# Designing a minibinder against a Toprim domain-containing protein

The target is a Toprim domain-containing protein from Pseudomonadota.

Target sequence: MCHLLKNDKLVQANIGGRKRGCFHIIGDLSDKILICEGFATGASLHEDSGQRVVIAFDAGNLLPVAKNIRDLSPESEIIICGDNDLSGVGQTKAREAALSIGGKILIPPIPGQDWNDVLKGENHNA

Starting binder sequence: SLNNGIVTAAEGVASFIFMSLKAGNYKNVEESKKLIRKYLSPKDKKLMLKIADKLIKIVGKGDKKAIKKILKAMAKGSKAMFKYLKKLVKND

The two are predicted to dock like this:
């Protein structure tokens, strides 16, 4: 089940998550909204932060999803949580999304990492 | 933990440009400049393009002293690096 913003209203769409601008939501309304690509990464981000997480499904969908979330939440702090892929292409897509909405960005510090990798390594503090 | 890495999009782009130049990935640098031109306000666009062009010159010349200073600032984080880069282009 995916969500789509239509006429500035949130609607649910049963389209299998393949349509541009569709997203999945993890968690309740929060002060920050995290947008990421993959579900596993998003679940880890939500578990760590307690903030609402929006899943865009792939890097190419980050931009239209970010724009839809900004339209729904004009004043919220929106953070694009991108992967640190070795090619840099995924980072470029995440940075475009963040620039387009005046948002912030969060990228794993080591090339080749995703956020699941980082958060798994930091769980010793729990 | 997550809060330590959250930066503005502009701060993140500056870091990405530098690391892309160091890696020889000029396609990522050119794409980053396109995004700067497309999405940033005139004031921020001018500053970011000056930073990008300065980084291209520094890495392209192989200016080891300047590269070492940028790496030192980046080790403190993308905010510290961005602050240093702003000073660097202001003093041109």
């Amino acid at each position: 089940m995916c969500h789509l913003l239509k006429n500035d209203k949130l609607v649910q769409a049963n389209i299998g998550g393949r349509k541009r601008g569709c997203f999945h939501i993890i968690g309740d309304l929060s002060d920050k909204i995290l947008i990421c690509e993959g579900f596993a990464t998003g679940a880890s981000l939500h578990e760590d932060s307690g903030q609402r997480v929006v899943i865009a499904f792939d890097a190419g969908n980050l931009l239209p999803v970010a724009k839809n979330i900004r339209d729904l939440s004009p004043e919220s702090e929106i953070i694009i949580c991108g992967d640190n892929d070795l090619s840099g292409v995924g980072q470029t897509k995440a940075r475009e999304a963040a620039l387009s909405i005046g948002g912030k960005i969060l990228i794993p510090p080591i090339p080749g990492q995703d956020w699941n990798d980082v958060l798994k390594g930091e769980n010793h503090n729990a | 933990s997550l809060n330590n890495g959250i930066v503005t999009a502009a701060e993140g782009v500056a870091s990405f440009i530098f690391m892309s130049l160091k890696a020889g990935n000029y396609k990522n640098v050119e794409e980053s400049k396109k995004l700067i031109r497309k999405y940033l306000s005139p004031k921020d666009k001018k500053l970011m393009l000056k930073i990008a062009d300065k980084l291209i010159k520094i890495v392209g010349k192989g200016d080891k002293k300047a590269i070492k200073k940028i790496l030192k600032a980046m080790a403190k984080g993308s905010k510290a690096m961005f602050k240093y880069l702003k000073k660097l282009v202001k003093n041109d």

Every structure and outcome here comes from computational prediction, not from laboratory measurement.

## Step 1: Leu35Lys

Does Leu35Lys, in the binder's second helix, weaken or strengthen binding? It greatly weakens predicted binding, so the starting design remains the current lead.

Leu35 rests against target Glu96. Lysine might seem a natural partner for that acid, yet the variant cannot be placed reliably on the target. A long, charged side chain may fit poorly here, though there are no dependable new contacts to inspect.

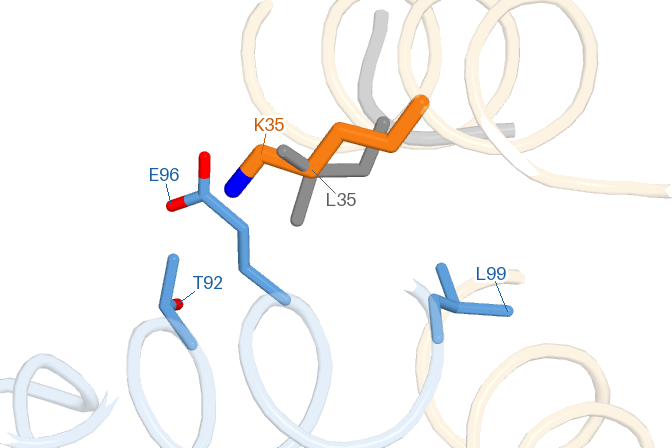
Leu35Lys beside target Thr92, Glu96 and Leu99, with the old side chain gray, the new one orange and target residues blue. Throughout, dashed lines are the polar contacts of just the one model drawn; the description keeps to bonds found in a majority of the models.

## Step 2: Arg37Lys

If Arg37Lys were made in the same helix, would binding suffer? No, it is predicted to hold steady, and the current lead stays.

Neither side chain keeps in contact with the target. The replacement also preserves the positive charge, so the target probably sees little difference.

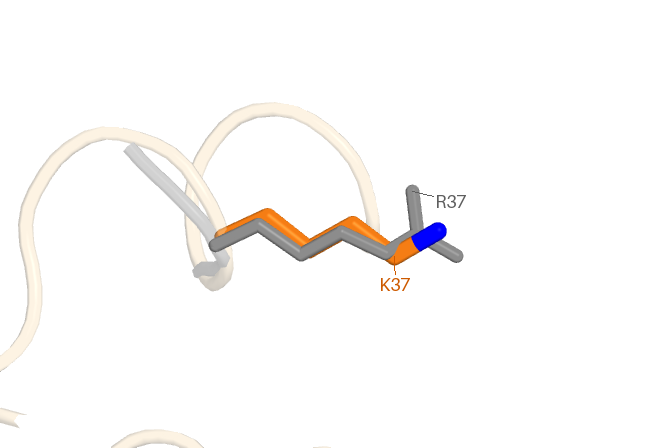
Arg37Lys, with no target residue near enough to show.

## Step 3: Phe16Tyr

How would Phe16Tyr, in the first helix, change the binder's engagement with the target? It weakens the modelled engagement and is set aside.

Phe16 lies against target Gly88, Gln91 and Arg95, whereas tyrosine keeps only Arg95. The binder also loses hydrogen bonds from Gly12 to target Arg95 and from Asn28 to target Ser87, along with Glu31's contact with target Thr92. The added hydroxyl may be enough to shift the ring and its neighbours.

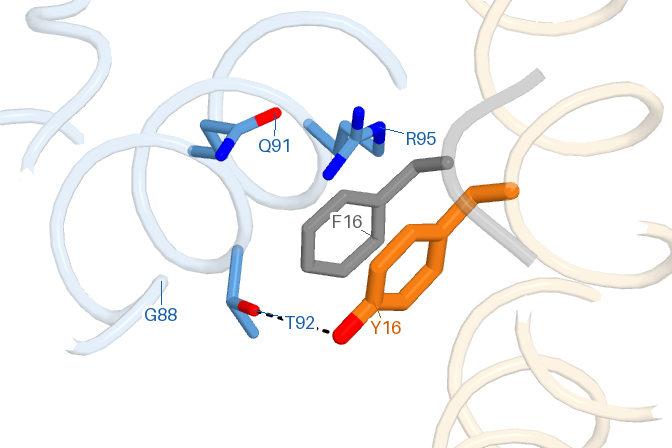
Phe16Tyr with target Gly88, Gln91, Thr92 and Arg95.

## Step 4: Asp92Gln

Is Asp92Gln, at the binder's C-terminus, affinity-enhancing, affinity-reducing or affinity-neutral? It is computed to be neutral and is not kept.

The replacement removes a negative charge, but neither residue has a lasting contact with the target, which probably explains the indifference.

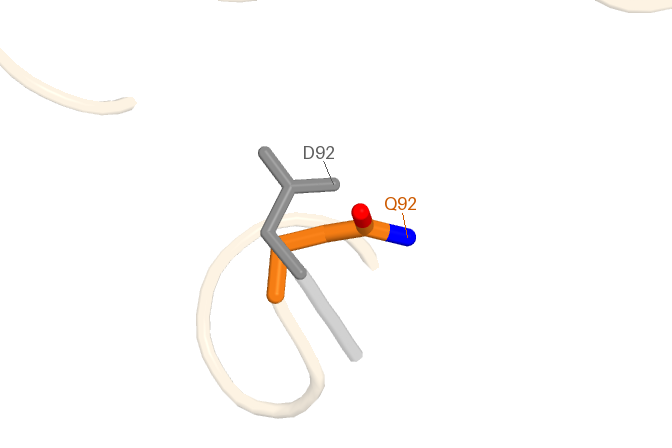
Asp92Gln, with no target residue close enough to draw.

## Step 5: Glu31Trp

Does the Glu31Trp variant show enhanced affinity over the current lead? No, its predicted affinity is comparable, and Glu31 stays.

From the binder's second helix, both glutamate and tryptophan lean on target Thr92. The large indole finds no additional partner, suggesting that this position has room for bulk without rewarding it.

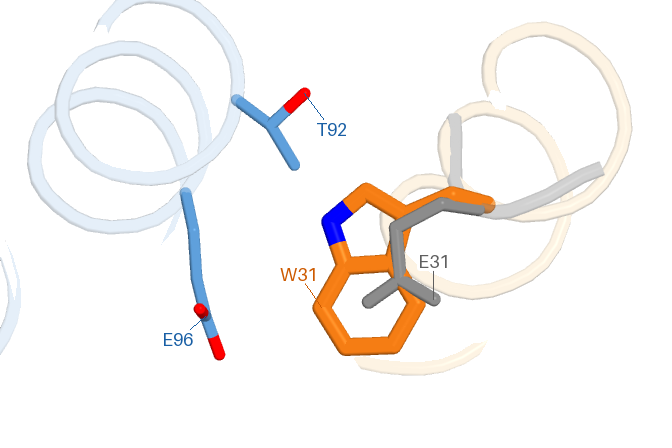
Glu31Trp beside target Thr92 and Glu96.

## Step 6: Phe16Arg

Does Phe16Arg improve complementarity at the interface? No, predicted binding worsens sharply, and the current lead stands.

Arginine still touches target Arg95 but gives up the ring's contacts with Gly88 and Gln91. It also puts a positive charge beside Arg95, so repulsion probably compounds the poorer packing. Binder Asn28 and Glu31 lose their respective holds on target Ser87 and Thr92.

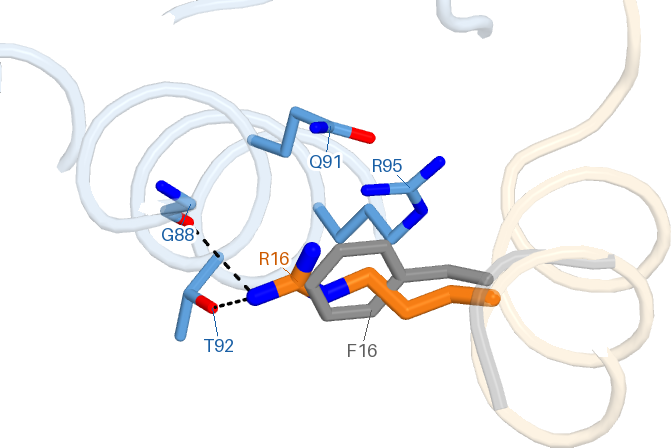
Phe16Arg among target Gly88, Gln91, Thr92 and Arg95.

## Step 7: Ser78Gln

Does Ser78Gln, in the binder's fifth helix, weaken or strengthen binding? It greatly strengthens predicted binding, and this variant becomes the current lead.

Neither serine nor glutamine touches the target consistently. The only new contact is elsewhere, between binder Asn28 and target Gly88. Glutamine generally suits a helix better than serine and might steady the binder's fold, but the contacts alone do not explain so large a gain.

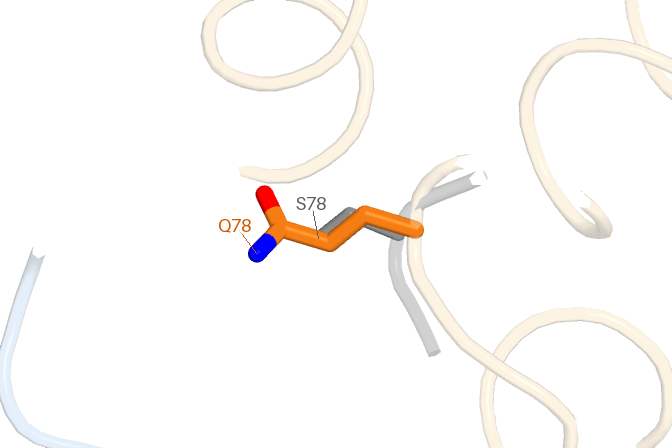
Ser78Gln, with no target residue within drawing distance.

## Step 8: Leu2Met

If Leu2Met were made in the binder's N-terminal loop, would binding suffer? No, it is expected to stay about the same, and Leu2 is retained.

Leucine nestles against target Leu106 and Trp115. Methionine keeps both and also reaches Leu45, to no clear benefit. Either side chain seems adequate for this hydrophobic patch.

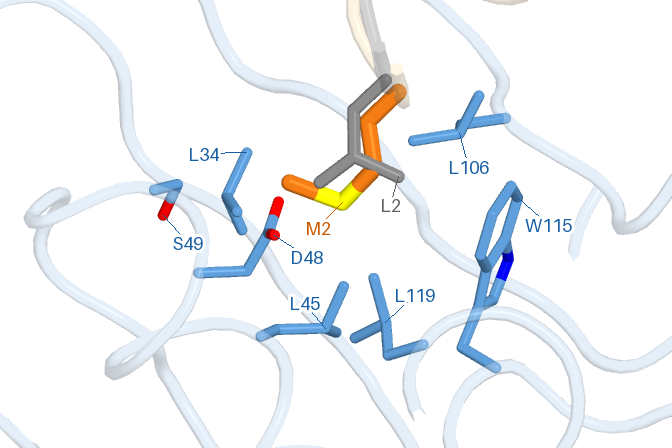
Leu2Met with surrounding target residues, including Leu45, Leu106 and Trp115.

## Step 9: Phe16Tyr

With Gln78 now in the binder, how would Phe16Tyr change engagement? It weakens the computed engagement severely, so phenylalanine stays.

Tyrosine keeps target Gln91 and Arg95 and forms a hydrogen bond to Thr92, but leaves Gly88. Binder Asn25 and Asn28 lose their hydrogen bonds to the backbone of target Ser87, and Asn28 also parts from Gly88. The new bond apparently cannot repay the loosened hold on this target loop.

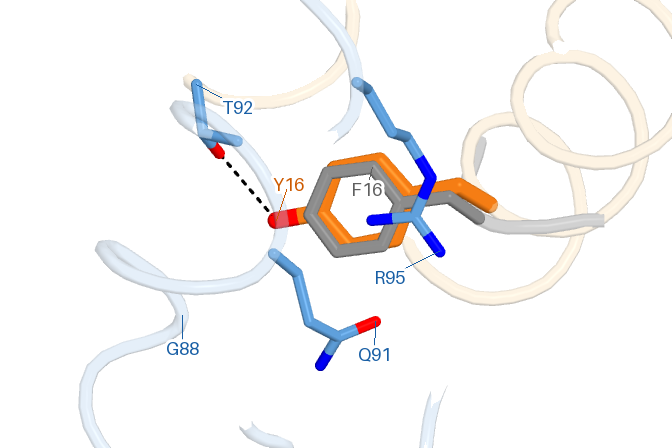
Phe16Tyr next to target Gly88, Gln91, Thr92 and Arg95.

## Step 10: Glu31Leu

Would you class Glu31Leu as enhancing, reducing or neutral for affinity? The prediction is neutral, and the current lead is unchanged.

Leucine meets target Thr92 just as glutamate does, although binder Asn28 slips away from target Gly88. With acidic, aromatic and aliphatic residues faring alike, binder position 31 appears undemanding.

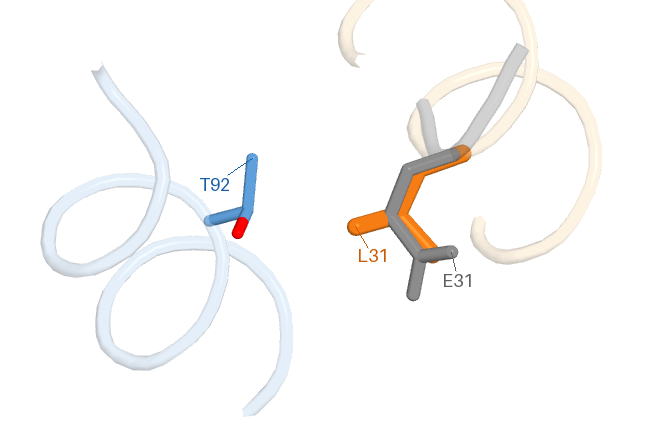
Glu31Leu beside target Thr92.

## Step 11: Val7Ile

Does the Val7Ile variant bind more tightly than the current lead? No, its predicted affinity is greatly diminished, and it is dropped.

Val7, in the binder's N-terminal loop, shares a backbone-to-backbone hydrogen bond with target Ile105. Isoleucine preserves the bond and adds packing against that residue. Farther along, however, binder Gly12 and Asn25 lose their hydrogen bonds to target Arg95 and Ser87, and binder Phe16 leaves target Gly88. Making room for an extra carbon may nudge the rest of the binder out of place.

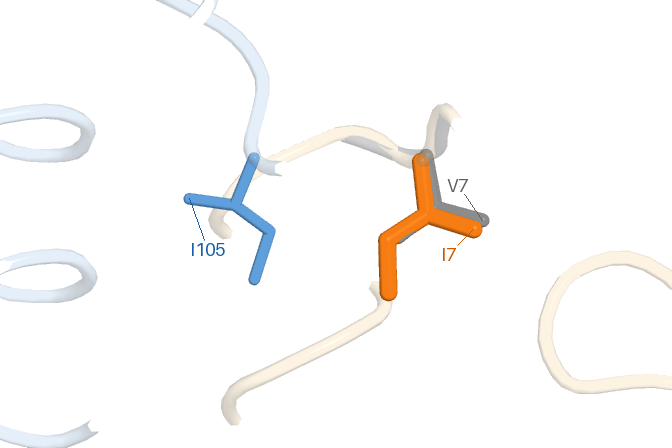
Val7Ile alongside target Ile105.

## Step 12: Asn28Lys

Does Asn28Lys, in the binder's second helix, improve the fit to the target? No, modelled binding becomes much worse, and Asn28 stays.

Asparagine hydrogen-bonds to the backbone of target Ser87 and sits against Gly88, while lysine finds no stable partner. Binder Phe16 also loses target Gly88 and Gln91, and binder Gly12 loses its bond to target Arg95. A short amide seems to meet this loop at a distance and angle that a long amine cannot match.

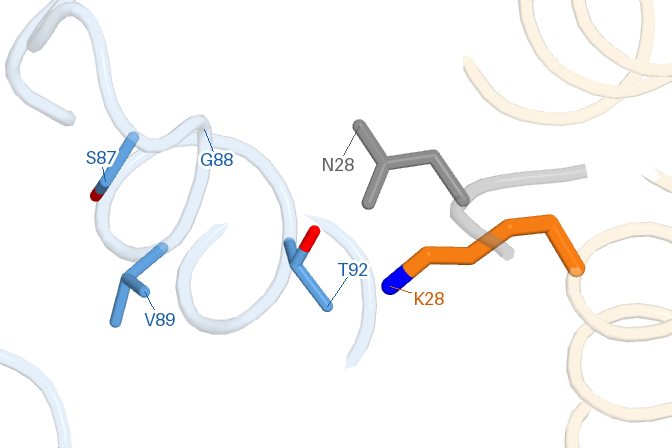
Asn28Lys with target Ser87, Gly88, Val89 and Thr92.

## Step 13: Leu35Met

Does Leu35Met weaken or strengthen binding? It weakens predicted binding by a wide margin and is not carried forward.

Methionine keeps target Glu96 and extends to Thr92, while binder Leu2 picks up target Asp48. But binder Glu31 loses Thr92, and binder Asn25 and Asn28 lose target Ser87 and Gly88, respectively. Like lysine, methionine is long and unbranched, so shape may matter here more than charge.

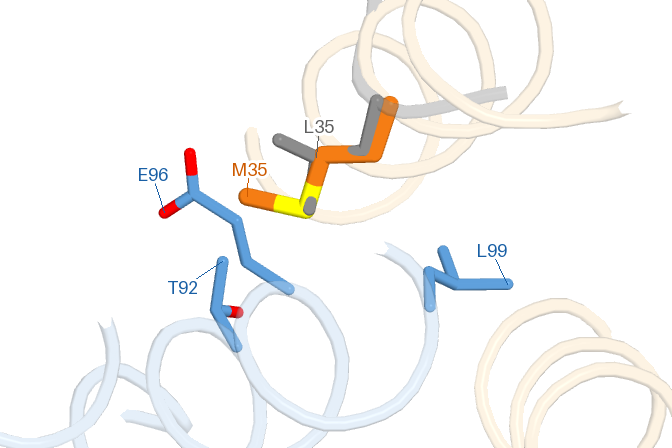
Leu35Met near target Thr92, Glu96 and Leu99.

## Step 14: Leu35Asn

If Leu35Asn were made, would binding suffer? No, it is actually predicted to improve, and Asn35 joins Gln78 in the current lead.

Like leucine, asparagine rests against target Glu96, and it shows no new hydrogen bond to the target. Binder Phe16 gains target Thr92, while binder Val13 loses target Arg95 and binder Asn25 loses its bond to target Ser87. These mixed changes do not settle the cause. Plausibly, asparagine keeps leucine's compact, branched shape while giving the acid a more polar neighbour.

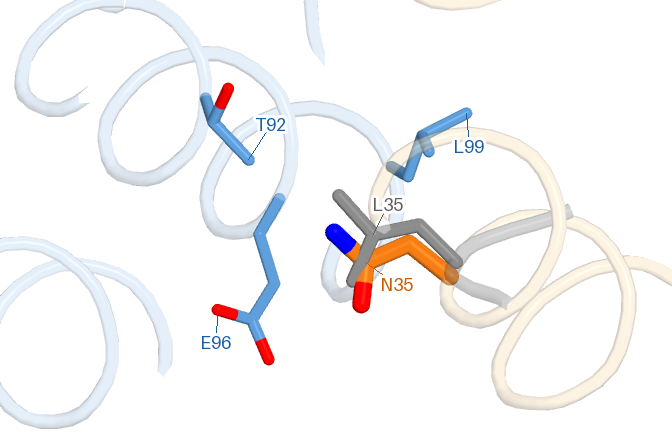
Leu35Asn near target Thr92, Glu96 and Leu99.

## Step 15: Tyr39His

How would Tyr39His, at the end of the binder's second helix, change engagement? It leaves predicted engagement essentially unchanged, and Tyr39 stays.

Tyrosine hydrogen-bonds to target Glu96 and lies across Glu96, Leu99 and Ser100. Histidine does the same and adds target Leu63, while binder Lys38 forms a salt bridge with Glu96. One polar ring can apparently stand in for the other.

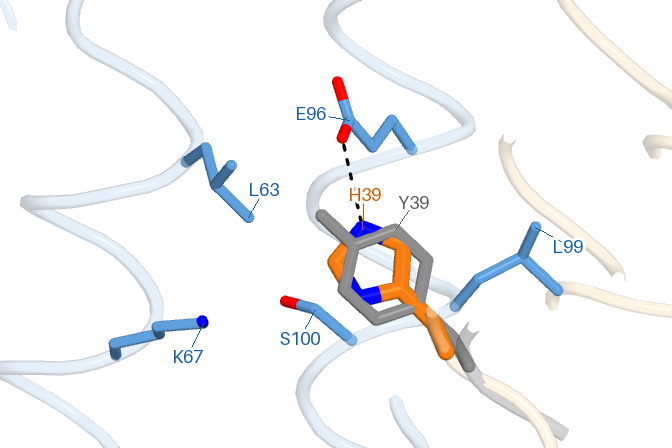
Tyr39His with target Leu63, Lys67, Glu96, Leu99 and Ser100.

## Step 16: Tyr39Met

Is Tyr39Met affinity-enhancing, affinity-reducing or affinity-neutral? It is computed to be strongly affinity-reducing, so the current lead stands.

Methionine touches the same target residues as histidine, and binder Lys38 again pairs with target Glu96. Binder Val13 even regains target Arg95. What methionine lacks is a ring and the hydrogen bond to Glu96. That suggests one or both matter, though these variants cannot separate them.

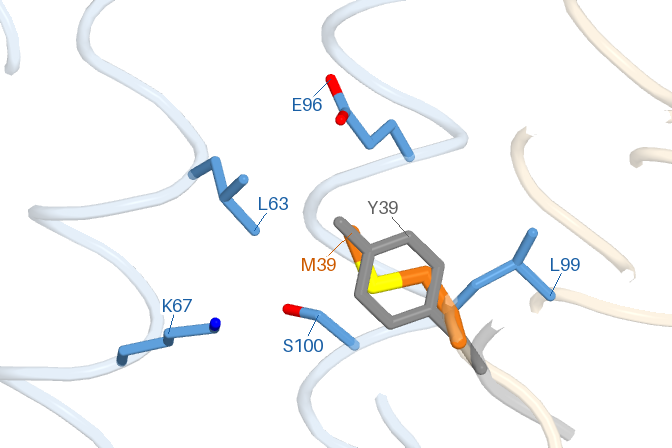
Tyr39Met with target Leu63, Lys67, Glu96, Leu99 and Ser100.

## Step 17: Phe16Glu

Does the Phe16Glu variant show enhanced affinity over the current lead? No, its predicted affinity is far lower, and Phe16 is kept.

Glutamate packs against target Arg95, forms a salt bridge with it and hydrogen-bonds to Thr92, but abandons Gly88 and Gln91. Binder Asn28 lets go of target Ser87 and Gly88, and binder Glu31 of target Thr92. Complementary charge seems a poor substitute for the broad, nonpolar face of phenylalanine.

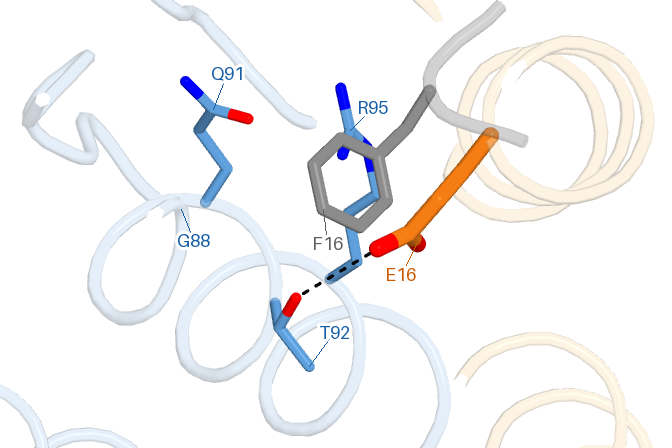
Phe16Glu among target Gly88, Gln91, Thr92 and Arg95.

## What this target wants from a binder

The best design is Leu35Asn/Ser78Gln, which has a confidently modelled interface and is predicted to bind far better than the starting design.

Final binder sequence: SLNNGIVTAAEGVASFIFMSLKAGNYKNVEESKKNIRKYLSPKDKKLMLKIADKLIKIVGKGDKKAIKKILKAMAKGQKAMFKYLKKLVKND

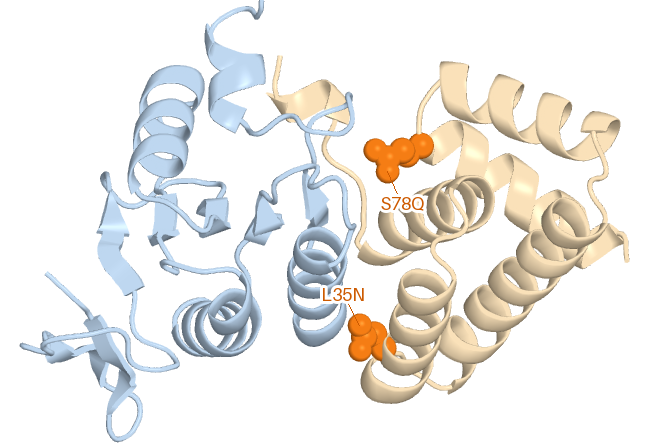
The whole final complex, with the target pale blue, the binder pale orange and the Leu35Asn/Ser78Gln side chains as orange spheres.

The predictions favor a binder whose N-terminal loop lays hydrophobic side chains on the target: leucine or methionine at position 2 against target Leu106 and Trp115, and Ile6 against target Ile79, Lys104 and Leu106. Binder Val7 and Ala9 bond backbone to backbone with target Ile105 and Gly103, and valine is much preferred to isoleucine at position 7. Binder Ala9, Val13 and Leu40 gather around target Leu99, although these positions, like Ile6, are untested.

In the binder's helices, the predictions favor phenylalanine at 16 against target Gly88, Gln91, Thr92 and Arg95, and asparagine at 28 to meet the backbone of target Ser87. Facing target Glu96, they favor a compact asparagine at 35 and a hydrogen-bonding ring, tyrosine or histidine, at 39. Glutamine at 78 helps without any lasting target contact, while binder positions 31, 37 and 92 tolerate the replacements tried.

The predictions argue against a hydroxyl or either charge at binder position 16, lysine at 28, long flexible side chains at 35 and methionine at 39. They also caution against judging a replacement by its new contacts alone, since several variants that gain one locally loosen their hold on the target's Ser87–Gly88 loop and fare much worse.